Researcher: What is the target, and where is the site?

Modeller: It is orotidine-5'-phosphate decarboxylase from Actinomycetes, an enzyme of pyrimidine synthesis, possibly just one domain of it. The site comprises largely hydrophobic strands with neighbouring helices and loops.

Researcher: The target sequence is: MSIIVALDFDNRQAADDIVEKLGDACGFYKVGLELLTAVGPEVIRELIGAGKEVFLDLKLFEIPTSVAHAVRAAGALGVTMVTVHAMAGATIMEAAVEAAKDYPGLKIAALTVVTSLTDADLAQVGVRSSVESQVVRLAQLAEKAGCPAMVASPREIHLLRTVINKKP

The starting design, a 75-residue minibinder, is: MKKKEVYIYLLEEDEDEDGPPIIPPIDLEDLKQSVVEIEVDDSVSDEEAMEILIDKLLKTVKEYNKIIEELKKRQ

A model of the two together, with the target as the first chain:
Amino acid sequence: MSIIVALDFDNRQAADDIVEKLGDACGFYKVGLELLTAVGPEVIRELIGAGKEVFLDLKLFEIPTSVAHAVRAAGALGVTMVTVHAMAGATIMEAAVEAAKDYPGLKIAALTVVTSLTDADLAQVGVRSSVESQVVRLAQLAEKAGCPAMVASPREIHLLRTVINKKP
Amino acid sequence: MKKKEVYIYLLEEDEDEDGPPIIPPIDLEDLKQSVVEIEVDDSVSDEEAMEILIDKLLKTVKEYNKIIEELKKRQ
């Protein structure tokens, strides 16, 4: 079990200050779209060069070839994990998993429903099920597509363990 | 009032059916906090607010590390 600290800032100084202050207390950091788009990928290289693991939270939702190329780029950086939307479907998740095979230290993590969404938000885009039902459906799809990891909130963990541990 | 926050994730490295997921290994109420946040008066500079946040983050991370060690403790 490991702690991951999210570097969700739009400037390099904030990220650097956290990493310096935490020192050996934290060896695993999340780099998301906010930091990456503001300062570019060098922050990732520096974290990895300092012996830190990186969770690259891209939440990929693209056509399969683009996802595969993004996963390979993440692997070349040396990150430990990259996210893909389970909502993108099995073909896209399978493309991510296949691309990751060339990088043994890289795992694809699927996310299901962004935690701020409600049943009503899902209904707006044509999903008639509850958030809970959608989380289960997408988690099962991600498992079938071969994703070795999932992102879940504390509330969702109990639900996912119950469904995944089901027997025929 | 202004707020600053940092999210914390827990990675479980078991051989669950979905591999080593980023899932808090749910313990009691004290591990349910996934965000470290502060709220400060608008007169506090951004630099000082960040310093306060980072100090709180360090304390929280050290406390989580202790809890994780307890959960791993041998018999």

Modeller: All structures and binding effects here are computed from modelled interfaces, not measured. Each variant is compared with the best design so far, the reference. Mutations are in the binder, and the partners they contact belong to the target.

Researcher: What does proline 20 to phenylalanine do, in the binder's second strand?

Modeller: Computed binding goes up, making this the reference. Proline only grazes target Pro148 and Ala149, whereas phenylalanine lies against both, plus Cys147, Met150 and Ile164. It probably buries more of this hydrophobic patch.

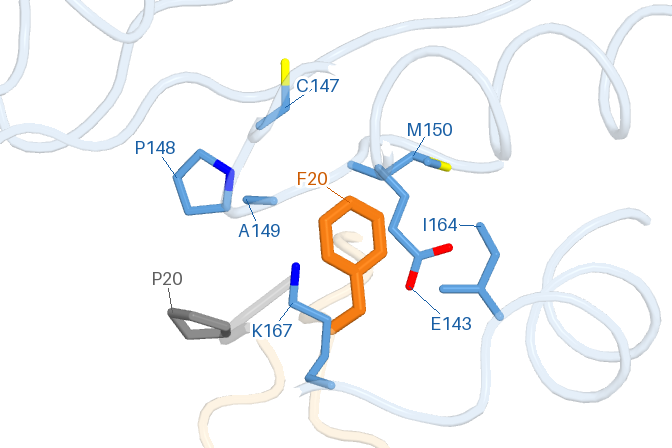
Proline 20 (gray) to phenylalanine (orange), near target Pro148, Met150 and Ile164 (blue). Throughout, dashed lines are the polar contacts of just the one model drawn; a bond that most other predictions lack is treated as absent in the text.

Researcher: And glutamate 12 to aspartate, in the first strand, with phenylalanine 20 to leucine and isoleucine 23 to tryptophan, in the second?

Modeller: It ranks about the same, so the reference stays. Asp12 loses the salt bridge to target Arg161 and Leu20 loses Cys147, while Trp23 adds Ile4 and Phe55. Gains and losses may cancel.

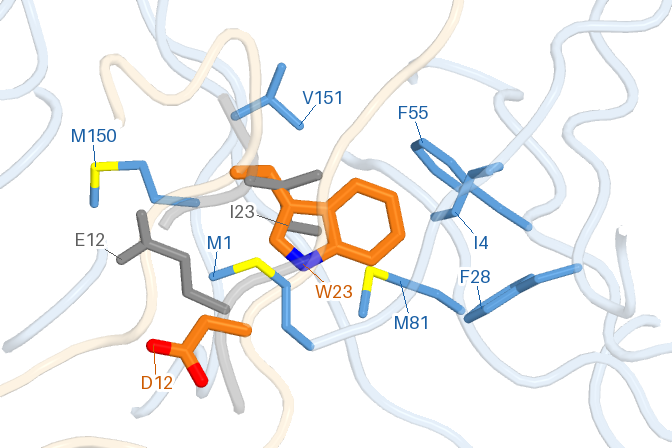
Isoleucine 23 to tryptophan and glutamate 12 to aspartate, with target Met1, Ile4 and Phe55.

Researcher: How about glutamate 12 to tryptophan, isoleucine 23 to phenylalanine and, in the helix, isoleucine 54 to valine?

Modeller: That underperforms in silico and is dropped. Trp12 trades the Arg161 salt bridge for Met1, and the smaller Val54 loses Asp17. Phe23 moves to Ile157 and Arg161, abandoning backbone hydrogen bonds with Met150 and Ala152. Any of these could contribute.

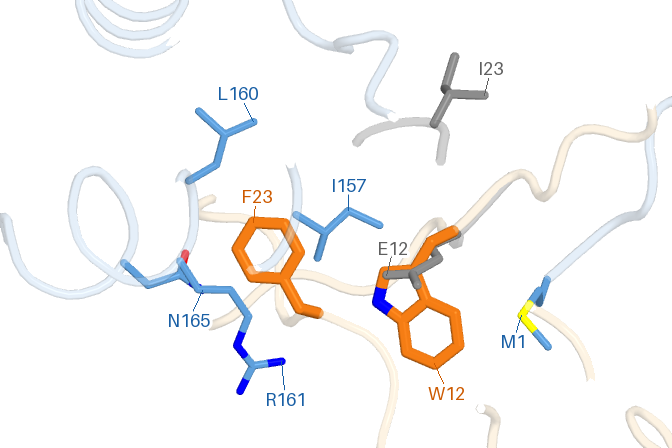
Isoleucine 23 to phenylalanine and glutamate 12 to tryptophan, with target Met1, Ile157 and Arg161.

Researcher: Isoleucine 22 to phenylalanine, in the second strand, with leucine 57 to phenylalanine, in the helix?

Modeller: It ranks far worse and is discarded. In the reference, Ile22 rests on target Leu160, and Leu57 on Ile18 and Leu22. The rings may be too bulky, but the variant cannot be placed reliably, so its contacts are unknown.

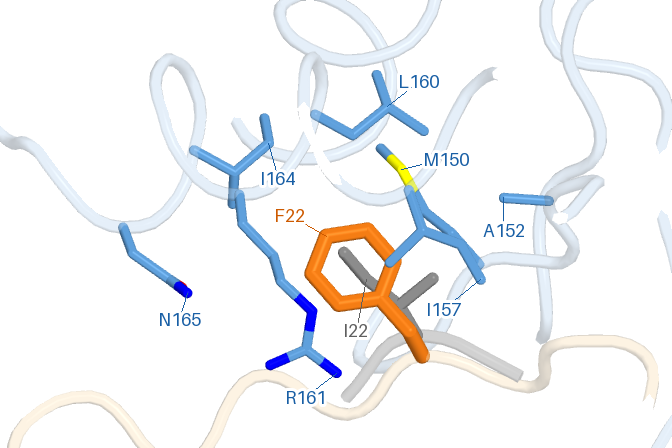
Isoleucine 22 to phenylalanine, with target Ile157, Leu160 and Arg161.

Researcher: What about tyrosine 9 to glutamate, in the first strand, and leucine 57 to isoleucine?

Modeller: By the model it is less likely to bind, so neither is kept. Glu9 retains its backbone bond to Ile4 and adds a salt bridge to Lys30, while Ile57 keeps leucine's partners. These contacts don't explain the decline.

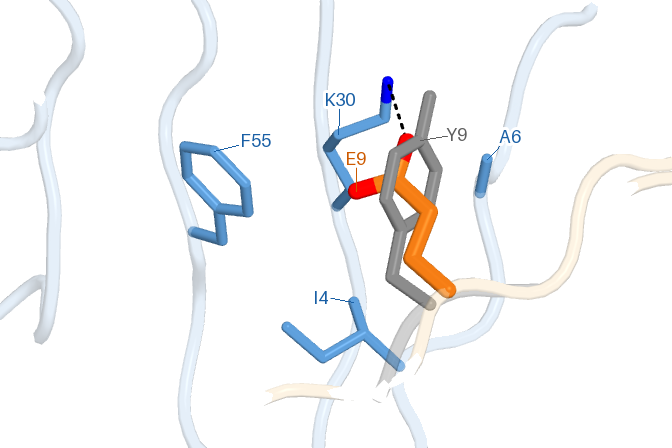
Tyrosine 9 to glutamate, with target Ile4 and Lys30.

Researcher: Valine 6 to methionine and leucine 11 to phenylalanine, both in the first strand?

Modeller: Computed binding goes down, and the reference stands. Met6 adds Ile18, and Phe11 adds Ile4 and Lys107, but binder Leu57 loses Ile18. The larger side chains may disturb existing packing.

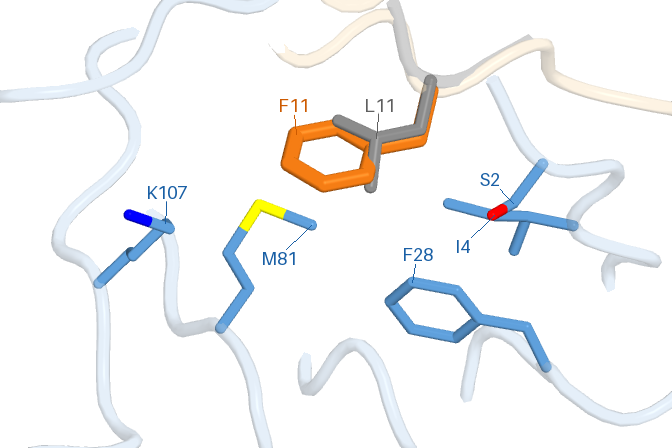
Leucine 11 to phenylalanine, with target Ile4, Phe28 and Lys107.

Researcher: Glutamate 13 to aspartate, also in that strand, with isoleucine 23 to phenylalanine?

Modeller: The ranking hardly moves, so neither is adopted. Position 13 exchanges a faint contact with Ser2 for one with Met1. Phe23 loses its backbone bonds and its packing against Met81 and Val151, and why this costs so little is unclear.

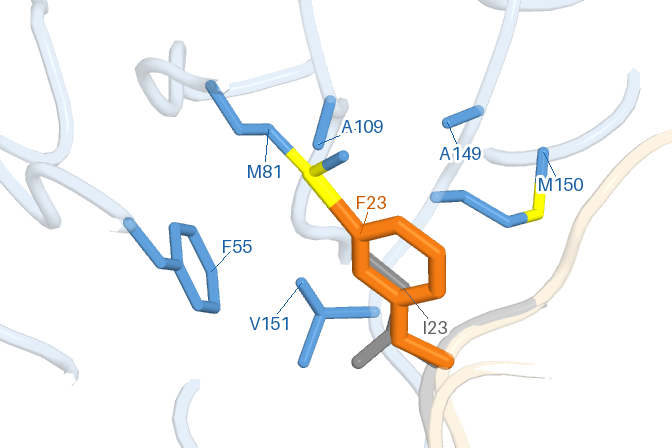
Isoleucine 23 to phenylalanine, with target Met81, Met150 and Val151.

Researcher: And tyrosine 9 to asparagine with proline 24 to alanine, in the second strand?

Modeller: This outperforms in silico and becomes the reference. The pose shifts, with the backbone at position 9 pairing with target Ala6 instead of Ile4. Binder Tyr7 and Leu11 lose their former backbone partners, while Ile8 gains Phe9 and Ile18, and Leu10 gains Val5. Ala24 adds Ala152 to proline's contact with Ile157. The new strand alignment may fit better, though neither mutation is isolated.

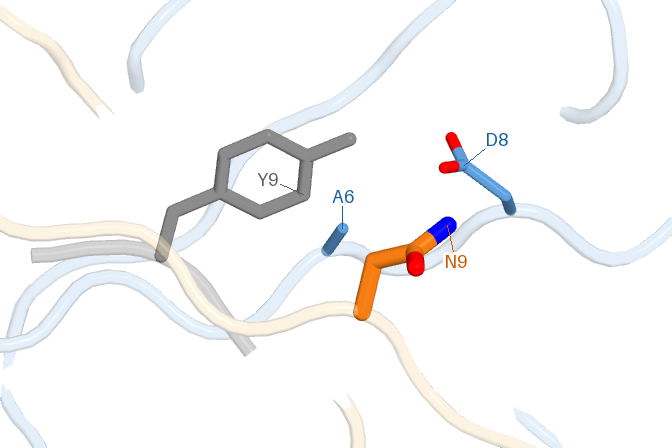
Tyrosine 9 to asparagine, with target Ala6 and Asp8.

Researcher: What does phenylalanine 20 to tyrosine do alone?

Modeller: It is predicted to bind worse, so phenylalanine stays. Tyrosine hydrogen-bonds to the Cys147 backbone but loses Lys166 and the backbone bond to Arg161. Binder Glu13 and Asp16 also lose packing. Accommodating the hydroxyl may displace the strand.

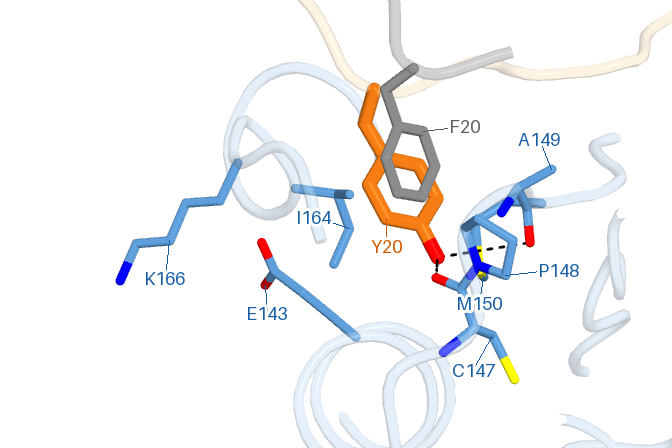
Phenylalanine 20 to tyrosine, with target Cys147, Met150 and Lys166.

Researcher: Tyrosine 7 to tryptophan, in the first strand, isoleucine 23 to phenylalanine, and valine 61 to tyrosine, in the helix?

Modeller: Computed binding falls sharply, and all are dropped. Position 7 still only brushes Phe9. Phe23 trades Phe55 and Val151 for Ala149, and Tyr61 loses Leu22 while gaining Cys26 and a hydrogen bond to Ala25. Binder Glu13 unpairs from Ser2, so the combined bulk may pry the interface apart.

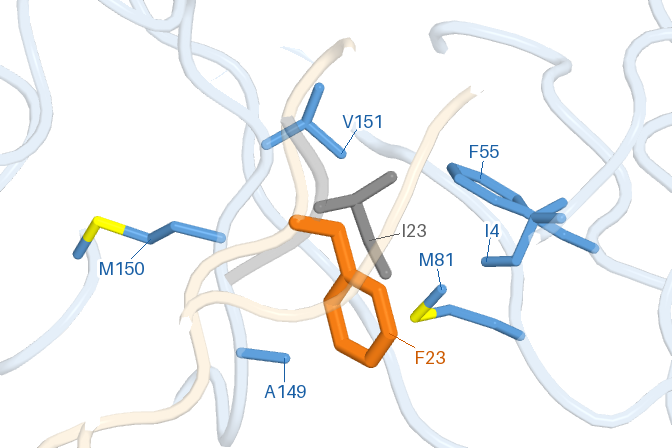
Isoleucine 23 to phenylalanine, with target Ile4, Phe55 and Met81.

Researcher: Isoleucine 8 to valine and glutamate 12 to leucine, in the first strand, plus aspartate 41 to proline, in the third?

Modeller: This ranks better and is the new reference. Val8 keeps Phe9 but loses Ile18, and position 41 has no lasting target contact either way. Leu12 settles against Met1, which glutamate only skimmed. That nonpolar pairing may help, but the credit cannot be divided.

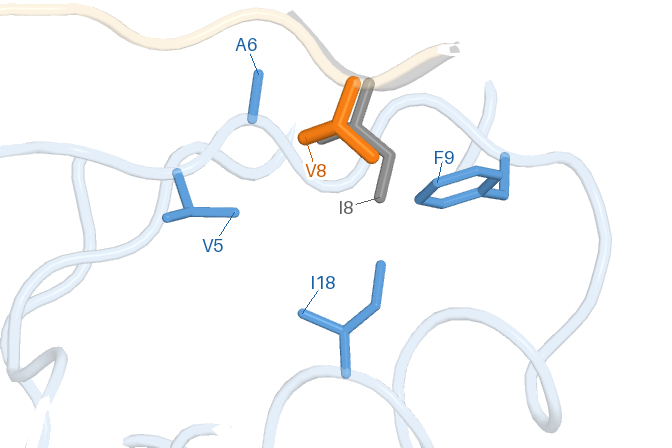
Isoleucine 8 to valine, with target Phe9 and Ile18.

Researcher: Leucine 11 to phenylalanine, now with isoleucine 26 to alanine in a loop?

Modeller: The model makes it more likely to bind, and both carry forward. Phe11 keeps its backbone bond to Ile4, while its side chain moves from Ile4 and Phe55 to Ala6 and Lys30. Ala26 largely releases Ile3, which binder Leu12 picks up. Phe11 may suit the shifted strand better than the earlier alignment, though its companion mutation also differs.

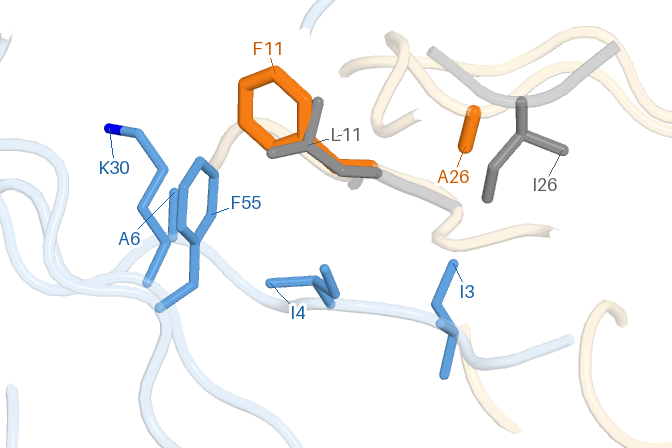
Leucine 11 to phenylalanine and isoleucine 26 to alanine, with target Ile3, Ala6 and Lys30.

Researcher: Aspartate 18 to asparagine, in a loop, and glutamate 47 to lysine, in the helix?

Modeller: Computed binding stays about level, and the reference holds. Position 18 still just brushes Asn165, and 47 makes no steady contact. The salt bridge to target Arg161 simply passes from binder Asp16 to Asp14.

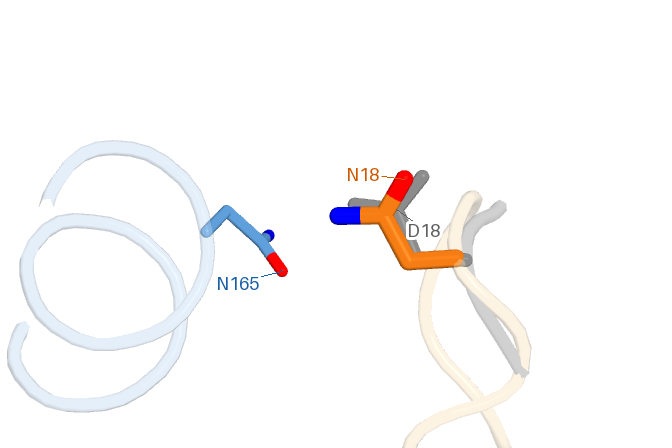
Aspartate 18 to asparagine, with target Asn165.

Researcher: Glutamate 13 to asparagine, aspartate 18 to tyrosine and leucine 57 to phenylalanine?

Modeller: It underperforms badly in silico and is set aside. Asn13 loses Phe28, and Tyr18 only grazes Lys167 and Pro168. Phe57 keeps leucine's partners, but binder Met50 loses Phe9 and Ala14, despite new polar contacts elsewhere. Both variants with Phe57 rank far worse, hinting that the ring unseats the helix.

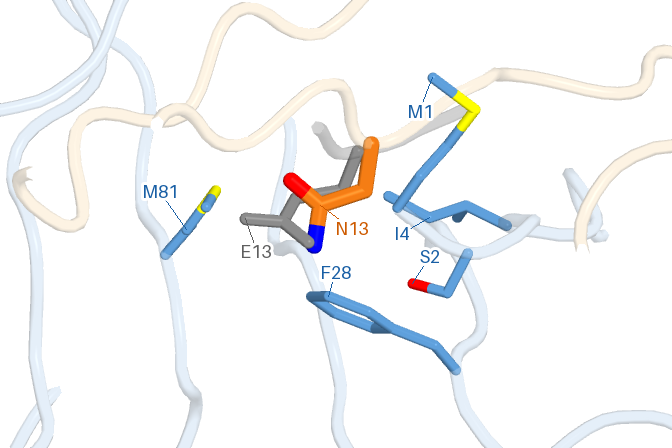
Glutamate 13 to asparagine, with target Ser2, Ile4 and Phe28.

Researcher: And aspartate 18 to asparagine alone?

Modeller: It ranks much the same and is not kept. A glancing contact moves from Asn165 to Pro168, so this charge seems to matter little.

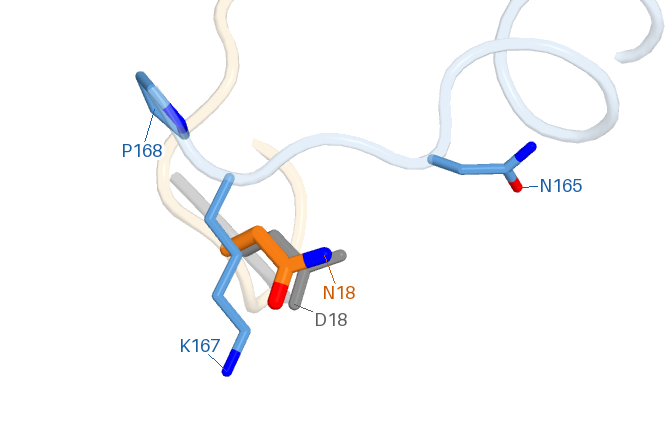
Aspartate 18 to asparagine, with target Asn165 and Pro168.

Researcher: Methionine 1 to glycine, aspartate 18 to asparagine and aspartate 27 to lysine, all in loops?

Modeller: Computed binding is essentially unchanged, as is the reference. Position 1 stays out of steady contact, 18 still skims Asn165, and 27 loses only a faint touch on Pro154. All seem peripheral.

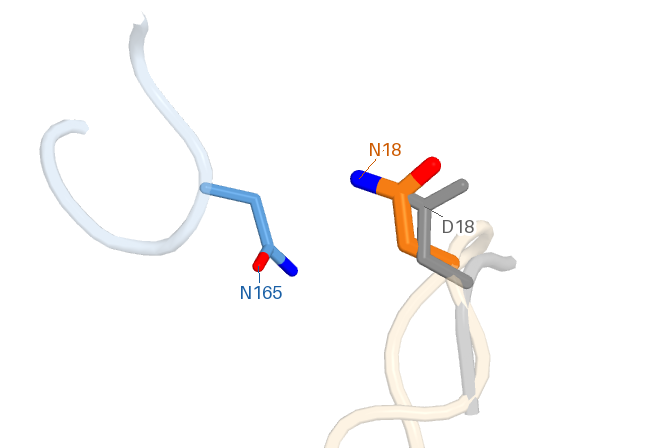
Aspartate 18 to asparagine, beside target Asn165.

Researcher: Which design is best overall?

Modeller: The one carrying Val8, Asn9, Phe11, Leu12, Phe20, Ala24, Ala26 and Pro41. It ranks far better than the start, with a confidently predicted interface. Its sequence is: MKKKEVYVNLFLEDEDEDGFPIIAPADLEDLKQSVVEIEVPDSVSDEEAMEILIDKLLKTVKEYNKIIEELKKRQ

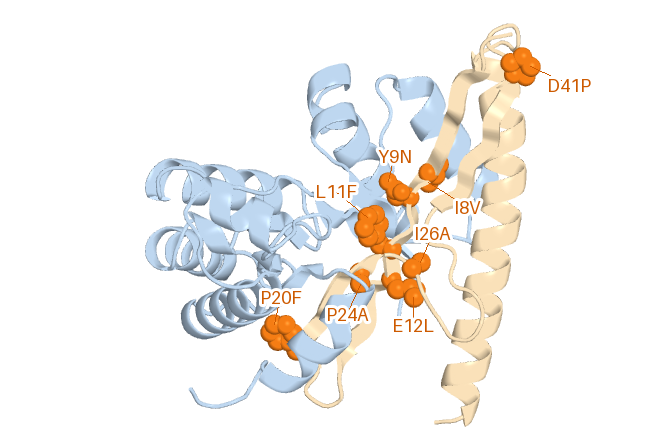
The final complex, with the target pale blue, the binder pale orange and the changed side chains as orange spheres.

Researcher: So what does this target want from a binder?

Modeller: The predictions favor paired backbones supported by hydrophobic side chains. Binder positions 9, 11 and 13 pair with target Ala6, Ile4 and Ser2, while 21 and 23 pair with Met150 and Ala152. The clearest preference is phenylalanine at 20, over proline or tyrosine. Nonpolar residues at 8, 10, 11, 12 and 23 cover the target's strands, with alanine at 24 against Ile157.

On the helix, binder Met50, Ile54, Leu57, Leu58 and Val61 cover the target's surface from Phe9 to Ala25. Acidic Asp16 and Asp55 complement target Arg161 and Lys21.

The predictions caution against aromatic rings at 22, 57 and 61, though these appear only alongside other mutations. They also offer little reason to chase an extra polar bond at the expense of packing, or to adjust charges in peripheral loops.